# Sequence changes in a nanobody against a DUF3303 domain-containing protein

The target was a DUF3303 domain-containing protein from Actinomycetes, and the binder was a nanobody. Every structure below is a computed model, and every verdict on binding rests on a predicted interface, not on a measurement.

Target sequence, numbered sequentially: MKSLYMTTYRYREGLREDDLRDLTKRFLEVGTSEGVVSHYERLDGRGGYLITETDADSAKTYEVTLRYAPWMDFETVPITTLEDAFPVIQRVYG

Starting nanobody, the first incumbent, also numbered sequentially: DVQLQASGGGSVQAGGSLRLSCVASQNVSSLNPMGWYRQVPGSQRERVALIIDSYTEYAGSVEGRFTISRDNAKNSIYLQMNNLKPEDSAVYYCRASNGGSYWGQGTQVTVSS

A model of the two together, with the target as the first chain:
Amino acid sequence: MKSLYMTTYRYREGLREDDLRDLTKRFLEVGTSEGVVSHYERLDGRGGYLITETDADSAKTYEVTLRYAPWMDFETVPITTLEDAFPVIQRVYG
Amino acid sequence: DVQLQASGGGSVQAGGSLRLSCVASQNVSSLNPMGWYRQVPGSQRERVALIIDSYTEYAGSVEGRFTISRDNAKNSIYLQMNNLKPEDSAVYYCRASNGGSYWGQGTQVTVSS
């Protein structure tokens, strides 16, 4: 069963132009993790957001995290749609 | 892992056209970036075209002549190559990124004067 996640990433402070060139090369090599359905970059240049639908094992996700860790921090939370959440909310609190 | 199958190479006279196809084993809408590379003997592979969602980018030597596109329904990307020149002769490879780098087998393009 696939689950839905939201990941926030933030670029580390103090990255130099050469670091950003290396990040670009890393992205061309590695890309994103499996199952990304939406990808947004912040207009302030400080990071971005991913929505992912996946049943991927944690080892593959961790590997991608490590391949980007020199440039950014990640926070990932499980999410669901309001369509799926609302019947459950009604069963519990309705 | 992603499996990629490239096809559509062949021989053509200068000024002609060819269309390369690359079929992926999974949904191409989740494979970013994807692209086409080419290699002549004795040289490094060079990126010819790149696609990230709707964003496309080309090597200067092919801009205006080549077009990369994606068809999500067919799990495929394409390279339309127009106004081909002898210097376009090479083995062409498709590539995808998905938590790592994946390459198709090459397809030979030969352009005669």
């Amino acid at each position: 069963m696939k689950s839905l996640y939201m990941t926030t990433y933030r670029y580390r402070e103090g990255l130099r132009e050469d670091d950003l060139r290396d990040l670009t090369k890393r992205f061309l090599e590695v890309g994103t993790s499996e199952g990304v359905v939406s990808h947004y970059e912040r207009l302030d240049g400080r990071g971005g957001y991913l929505i992912t639908e996946t049943d991927a094992d944690s080892a593959k996700t961790y590997e991608v995290t490590l391949r980007y860790a020199p440039w950014m921090d990640f926070e990932t939370v499980p999410i669901t749609t309001l369509e799926d959440a609302f019947p459950v909310i009604q069963r519990v609190y309705g | 892992d992603v499996q990629l199958q490239a096809s559509g190479g062949g021989s053509v006279q200068a000024g002609g056209s060819l269309r390369l196809s690359c079929v992926a084993s999974q949904n191409v809408s989740s494979l970013n970036p994807m692209g086409w590379y080419r290699q002549v003997p004795g040289s490094q592979r060079e990126r010819v075209a790149l696609i990230i969602d709707s964003y496309t980018e080309y090597a200067g030597s092919v801009e205006g002549r080549f077009t990369i596109s994606r068809d999500n329904a067919k799990n495929s990307i394409y390279l339309q190559m127009n106004n081909l020149k002898p210097e376009d002769s090479a083995v062409y490879y498709c590539r995808a990124s998905n938590g790592g780098s994946y390459w198709g087998q090459g397809t030979q393009v030969t352009v005669s004067s």

## 1. G100A

G100 sits in CDR3, where its backbone hydrogen-bonded with the backbone of target V30. The change added a single methyl group. G100A was worth a look, because it was predicted to leave binding to the target about where it was. The incumbent was kept. A100 held the same backbone bond, probably because a methyl is small enough to be accommodated. Nearby, R95 and S97 lost side-chain hydrogen bonds to the backbone of target L28, while I52, R95 and S97 gained packing against target F27, E29 and V30 respectively.

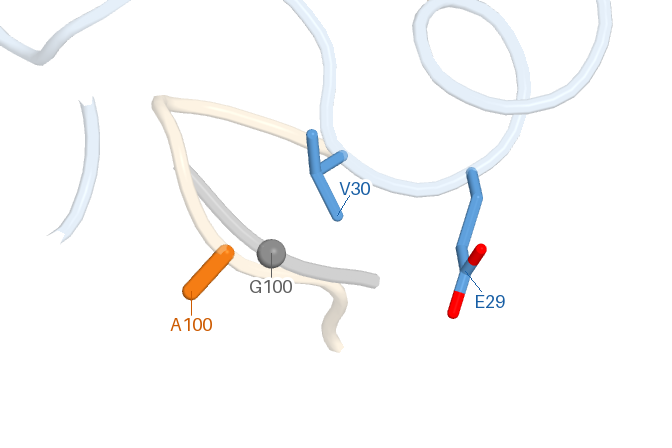
Close-up of G100A with target residues E29 and V30 (old side chain gray, new one orange, target blue). Only one of the repeated predictions is pictured each time, with dashes for its possible hydrogen bonds; the text goes by what most predictions agree on, which may be fewer bonds.

## 2. S30W + R95Y + S97I + N98Y

This mutant changed one CDR1 residue and three in CDR3. S30 only grazed target T32 and V36. The side chains of R95 and S97 hydrogen-bonded to the backbone of target L28 and E29, and N98 packed against target E34. The predicted effect of the four changes on target engagement was a large reduction relative to the incumbent, which stayed in place. The model gave no trustworthy placement, so no new contacts can be read. Added bulk at positions 30, 97 and 98 may have crowded the interface, but the mutant cannot show which change did the harm.

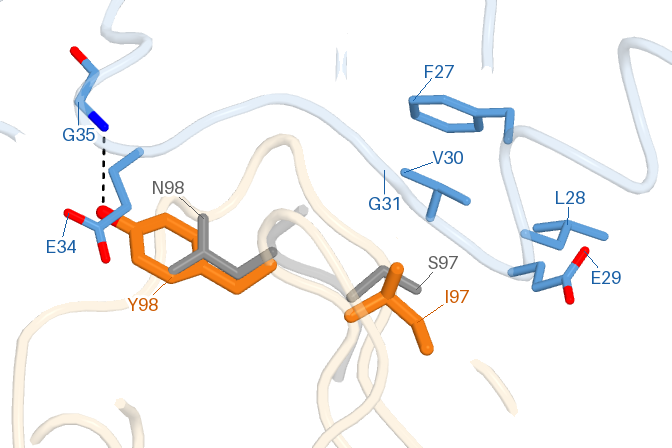
Close-up of S97I and N98Y with target residues F27, L28, E29, V30, G31, E34 and G35.

## 3. I52N

I52, in CDR2, made only slight contact with target F27. The change swapped a greasy side chain for a polar amide. In our computational screen, I52N was predicted to weaken binding severely, and it was not carried forward. The mutant's pose was too uncertain to yield contacts. A plausible reading is that a polar group was a poor neighbor for the aromatic ring of F27.

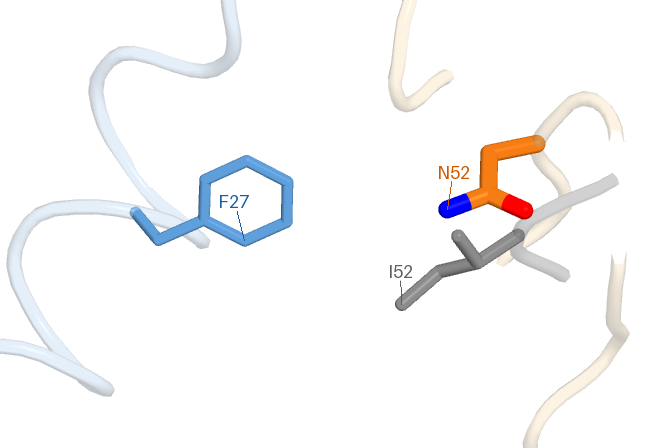
Close-up of I52N with target residue F27.

## 4. P33S

P33, in CDR1, packed against target F27 and L28. Serine is smaller and polar. Carrying P33S, the binder was, in relation to the incumbent, improved in predicted binding, and it became the new incumbent. S33 hydrogen-bonded to the backbone of target L28, something a proline side chain cannot do, and this may have contributed. The rest of CDR1 also engaged more: S29 hydrogen-bonded to the backbone of target V36, N32 did so to that of T32, and L31 packed on S38. The S97 bond to the L28 backbone was lost.

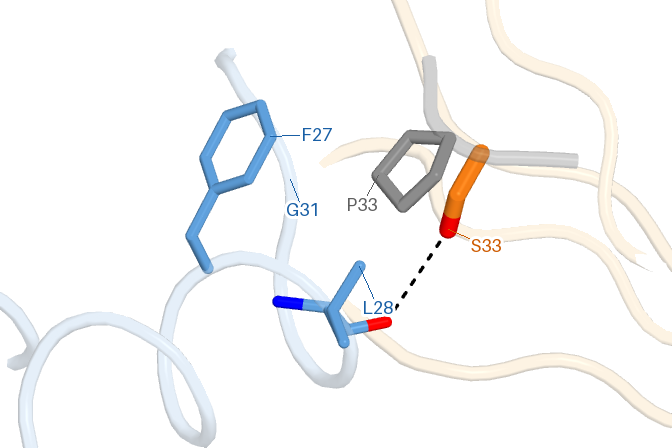
Close-up of P33S with target residues F27, L28 and G31.

## 5. I52F

Position 52 was changed again, this time to a larger, aromatic side chain. In the incumbent, I52 lightly touched target F27 and L28. With I52F, predicted binding deteriorated sharply versus the incumbent, so isoleucine was retained. F52 had no lasting contact with the target. The ring was probably too large for the space that isoleucine occupied.

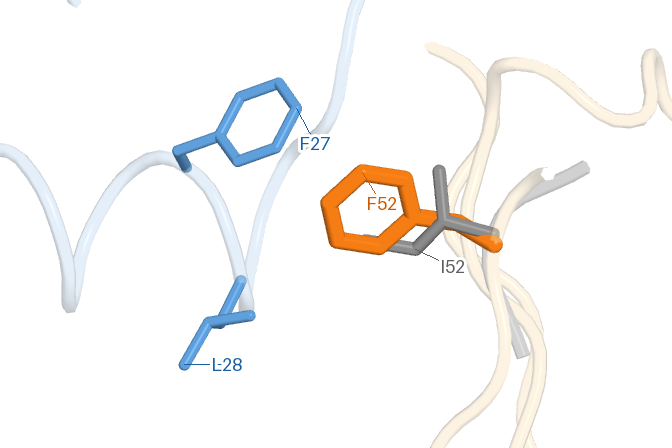
Close-up of I52F with target residues F27 and L28.

## 6. N32T

In CDR1, the side chain of binder N32 hydrogen-bonded to target T32, both at its backbone and at its side chain. Threonine is also polar but lacks the amide. The mutant under evaluation was N32T, and it was predicted to be a far looser binder of the target than the incumbent, which stood. No dependable pose emerged, so the fate of those bonds is unknown. Loss of the amide is the likeliest cause.

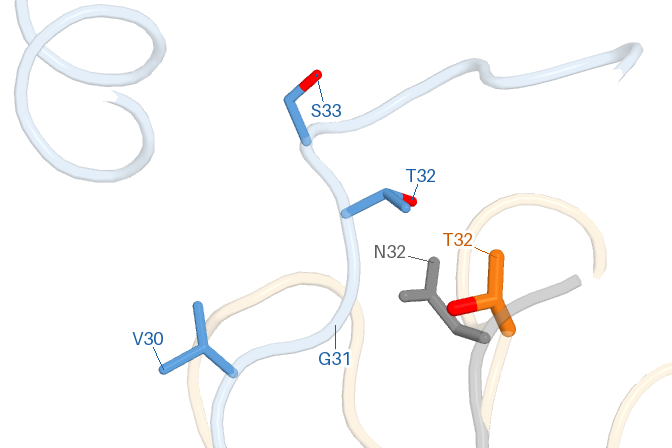
Close-up of N32T, laid onto the earlier design's pose, with target residues V30, G31, T32 and S33.

## 7. R95K + S97N + N98Q + S101L

All four changes fell in CDR3. R95 hydrogen-bonded through its side chain to the backbone of target L28 and E29, S97 packed on V30, N98 lay loosely near V30, T32, S33 and E34, and S101 packed on E29. This mutant was worth a look, because it was predicted to impair binding to the target by a wide margin. None of its changes was kept. With no reliable model of the complex, the contacts explain nothing here, and the blame cannot be divided among the four.

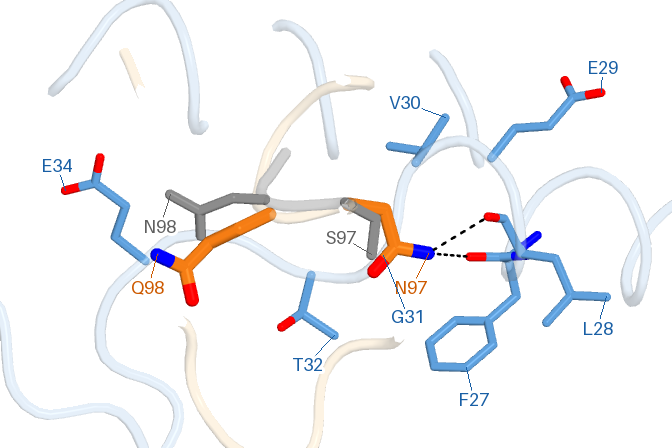
Close-up of S97N and N98Q with target residues F27, L28, E29, V30, G31, T32 and E34.

## 8. S29P + S97N + S101A

S29 hydrogen-bonded to the backbone of target V36, S97 packed on V30, and S101 packed on E29. The predicted effect of the three changes on target engagement was again a large reduction relative to the incumbent, and they were dropped. P29 packed on target G35 but could not replace the serine's hydrogen bond, a likely part of the loss. N97 packed on V30 and G31, while A101 held no steady contact. Binder N32 shifted its hydrogen bonds from target T32 to the backbones of S33 and V36, S33 lost its bond to L28, and D1 gained a salt bridge with K60. No single change can be held responsible.

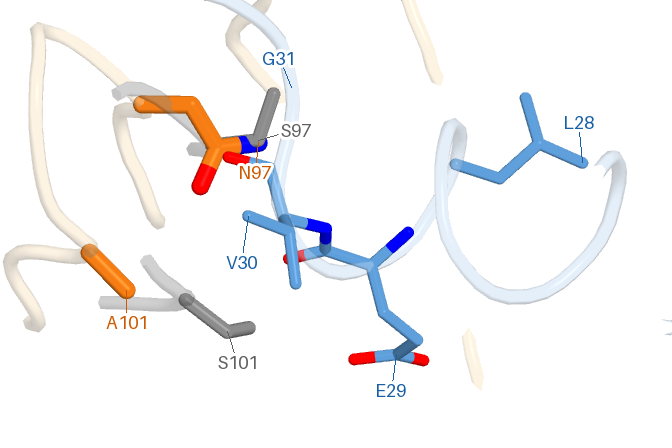
Close-up of S97N and S101A with target residues L28, E29, V30 and G31.

## 9. L31V + S97A + N98Q + G99R

L31 packed on target S38, S97 on V30, and N98 made loose contacts around E34. The backbone of G99 hydrogen-bonded with the backbones of V30 and T32. In our computational screen, this mutant was predicted to strengthen binding, and all four changes entered the incumbent. R99 kept both backbone bonds, formed salt bridges with target E34 and E63, and packed on E34, K60, E63 and V64, despite lying near the like-charged K60. V31 packed on V36 and H39, Q98 packed on E34, and A97 made only light contact. The positive charge facing two acidic residues probably helped, though the gain belongs to the group.

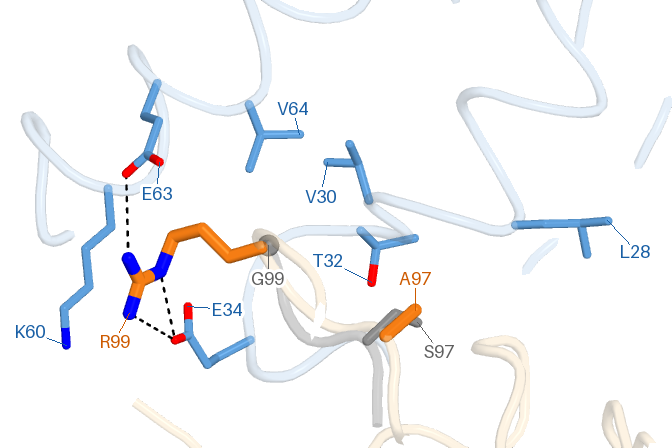
Close-up of G99R and S97A with target residues L28, V30, T32, E34, K60, E63 and V64.

## 10. R95H

By now the R95 side chain hydrogen-bonded only to the backbone of target L28. Carrying R95H, the binder was, in relation to the incumbent, improved in predicted binding, and histidine was carried forward. H95 merely brushed L28. V31 gained packing on S38 and A97 on E29, while S29 lost its packing on V36 and S33 its hydrogen bond to L28. These mixed contact changes do not clearly explain the gain.

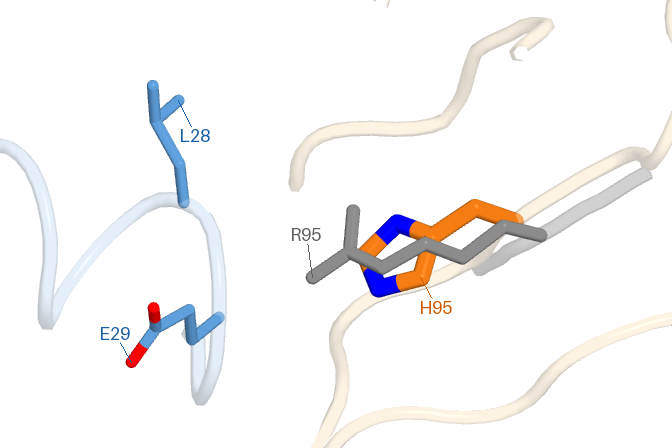
Close-up of R95H with target residues L28 and E29.

## 11. R99K

This change kept the positive charge of R99, which held salt bridges to target E34 and E63, but put it on a different side chain. With R99K, predicted binding deteriorated versus the incumbent, and arginine stayed. K99 retained the backbone bonds to V30 and T32 and the salt bridge to E34, but lost the one to E63. It packed on S33, E34 and V64, no longer on K60 or E63. Lysine's smaller charged group probably could not serve both acids.

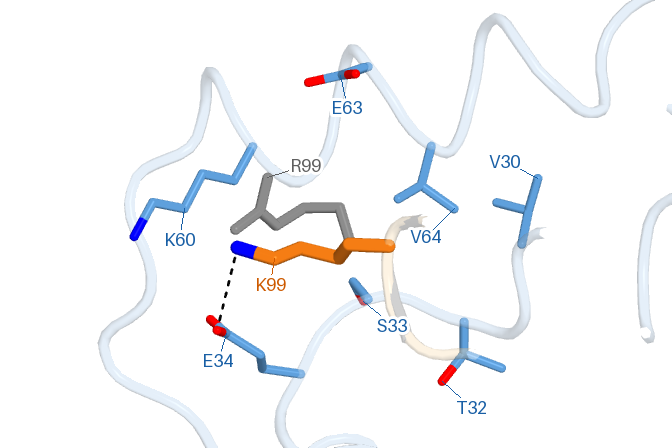
Close-up of R99K with target residues V30, T32, S33, E34, K60, E63 and V64.

## 12. S30I + S33P + T56I

S33 packed on target L28, while S30 in CDR1 and T56 in CDR2 had no steady contact. S33P restored the starting residue at that position. The mutant under evaluation was predicted to be a tighter binder of the target than the incumbent, and it took over that role with all three changes. P33 packed on both F27 and L28, a sensible match of greasy surfaces. I30 and I56 still touched nothing steadily, so their share, if any, is unclear.

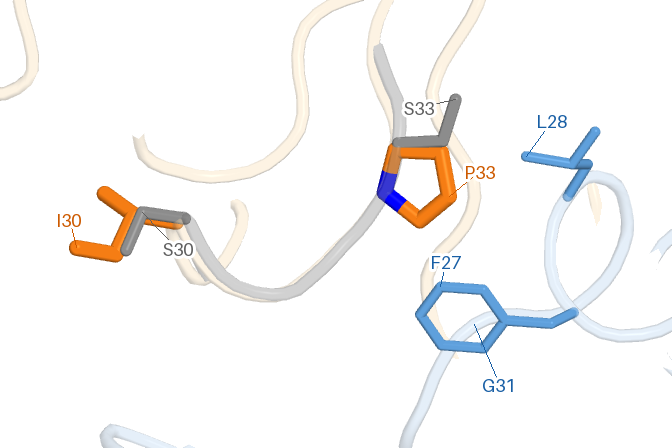
Close-up of S33P and S30I with target residues F27, L28 and G31.

## 13. S29A + N32S + R99N

S29 hydrogen-bonded to the backbone of target V36, N32 bonded to T32 and packed on G31 and T32, and R99 held its two salt bridges. This mutant was worth a look, because it was predicted to impair binding to the target severely. The incumbent stood. A29 made only light contact, S32 kept one hydrogen bond to T32, and N99 kept its backbone bonds but lost both salt bridges. V31 also lost S38, while Q26 gained a hydrogen bond to E34. Losing the charge at 99 probably hurt, but the other two changes may have too.

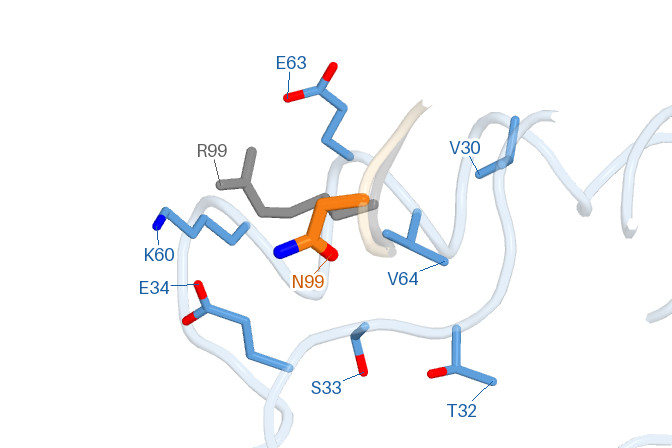
Close-up of R99N with target residues V30, T32, S33, E34, K60, E63 and V64.

## 14. V31I + L50D + R99H + S101L

V31 packed on target V36, S38 and H39, and L50 in CDR2 packed on L28. R99 bridged E34 and E63, and S101 bonded to the E29 backbone through both its backbone and its side chain. The predicted effect on target engagement was a large reduction relative to the incumbent, so nothing was kept. I31 lost S38, D50 lost L28, and L101 kept only the backbone bond. H99 hydrogen-bonded to E63 and the K60 backbone but formed no salt bridge. A charged aspartate was probably a poor partner for greasy L28, though the blame is shared.

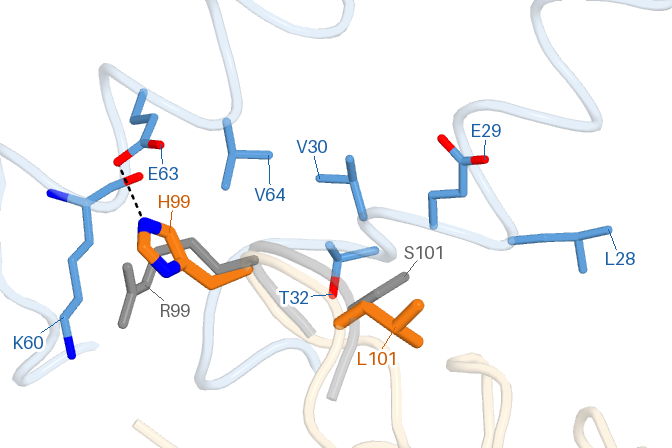
Close-up of R99H and S101L with target residues L28, E29, V30, T32, K60, E63 and V64.

## 15. N32H + H95N + Q98N

N32 bonded to and packed on target T32, H95 lightly touched L28, and Q98 packed on E34 while its backbone bonded with V30. In our computational screen, this mutant was predicted to weaken binding greatly, and it was set aside. H32 preserved the contacts of N32. N95 touched nothing steadily, N98 moved its backbone bond to E29 and lost E34, and R99 lost its backbone bonds to V30 and T32. The disrupted CDR3 backbone pairing is the likelier cause, but the changes were not separated.

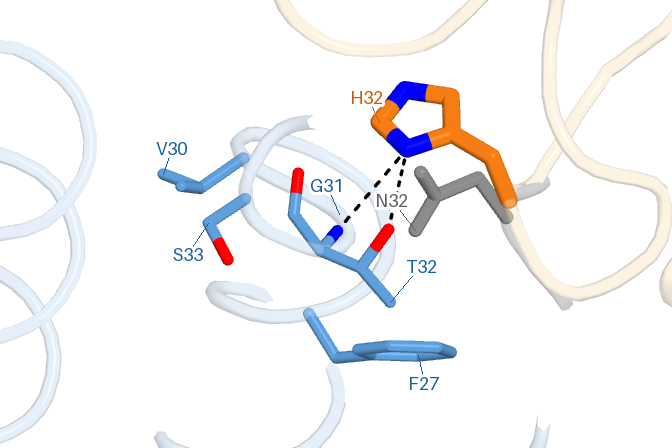
Close-up of N32H with target residues F27, V30, G31, T32 and S33.

## 16. R99F

This change replaced the charged R99, with its salt bridges to target E34 and E63, by an aromatic side chain. Carrying R99F, the binder was, in relation to the incumbent, badly impaired in predicted binding, and arginine was retained. F99 kept the backbone bonds and packed on K60, E63 and V64, but an uncharged ring cannot form salt bridges, the probable reason for the drop. S101 also lost its backbone bond with E29.

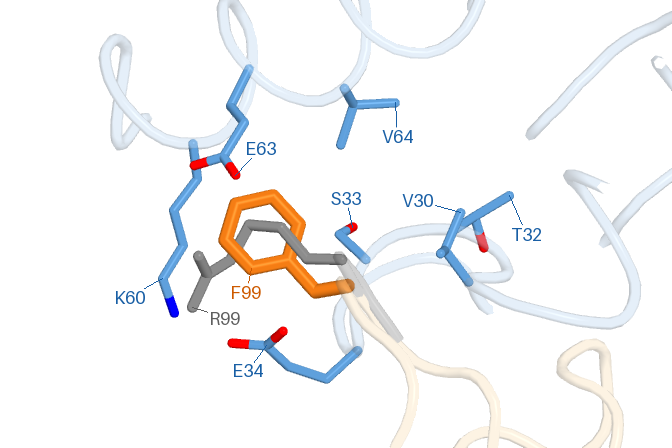
Close-up of R99F with target residues V30, T32, S33, E34, K60, E63 and V64.

## 17. G100H

The backbone of G100 still bonded with that of target V30. With G100H, predicted binding held about steady versus the incumbent, which was not replaced. H100 lost that bond, as did Q98, and made only light contact with E29, V30, E63 and R67. The contacts do not explain why these losses cost so little.

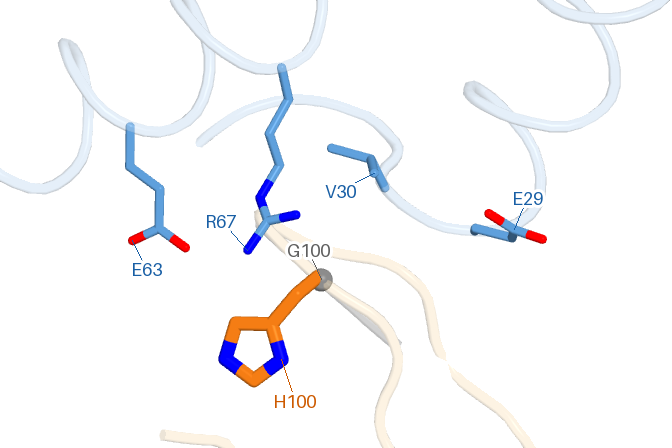
Close-up of G100H with target residues E29, V30, E63 and R67.

## Overall best design

The mutant from section 12 remained the best, and its predicted binding was far better than that of the starting nanobody.

Final nanobody: DVQLQASGGGSVQAGGSLRLSCVASQNVSIVNPMGWYRQVPGSQRERVALIIDSYIEYAGSVEGRFTISRDNAKNSIYLQMNNLKPEDSAVYYCHAAQRGSYWGQGTQVTVSS

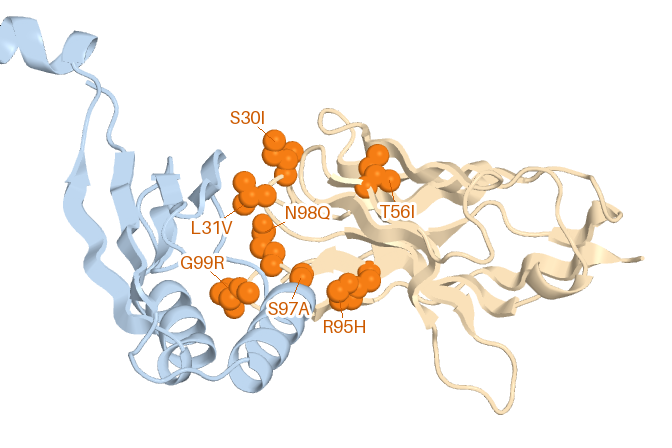
The whole final complex, with the target pale blue, the binder pale orange, and side chains that differ from the start shown as orange spheres.

## What this target wants from a binder

The predictions favor a CDR3 whose backbone pairs with target E29, V30 and T32, and an arginine at 99 reaching E34 and E63. Lysine and phenylalanine each did worse there alone, although the backbone bonds survived, so the side chain itself matters. Asparagine and histidine failed there only in groups.

In CDR1, N32 is favored for its bonds to target T32, since threonine alone was a large predicted loss. Position 33 accepted serine or proline in different backgrounds. A compact greasy residue suits 31, beside V36, S38 and H39.

In CDR2, isoleucine at 52 is favored over asparagine or phenylalanine despite its slight contact, and a greasy residue at 50 fits L28.

Histidine at 95 was favored over arginine, and position 100 tolerated alanine and histidine. Less certain, because the changes came in groups, are a small residue at 97, glutamine at 98 and serine at 101. The predictions advise against losing the positive charge at 99, and, more tentatively, against acid at 50 or bulk at 97.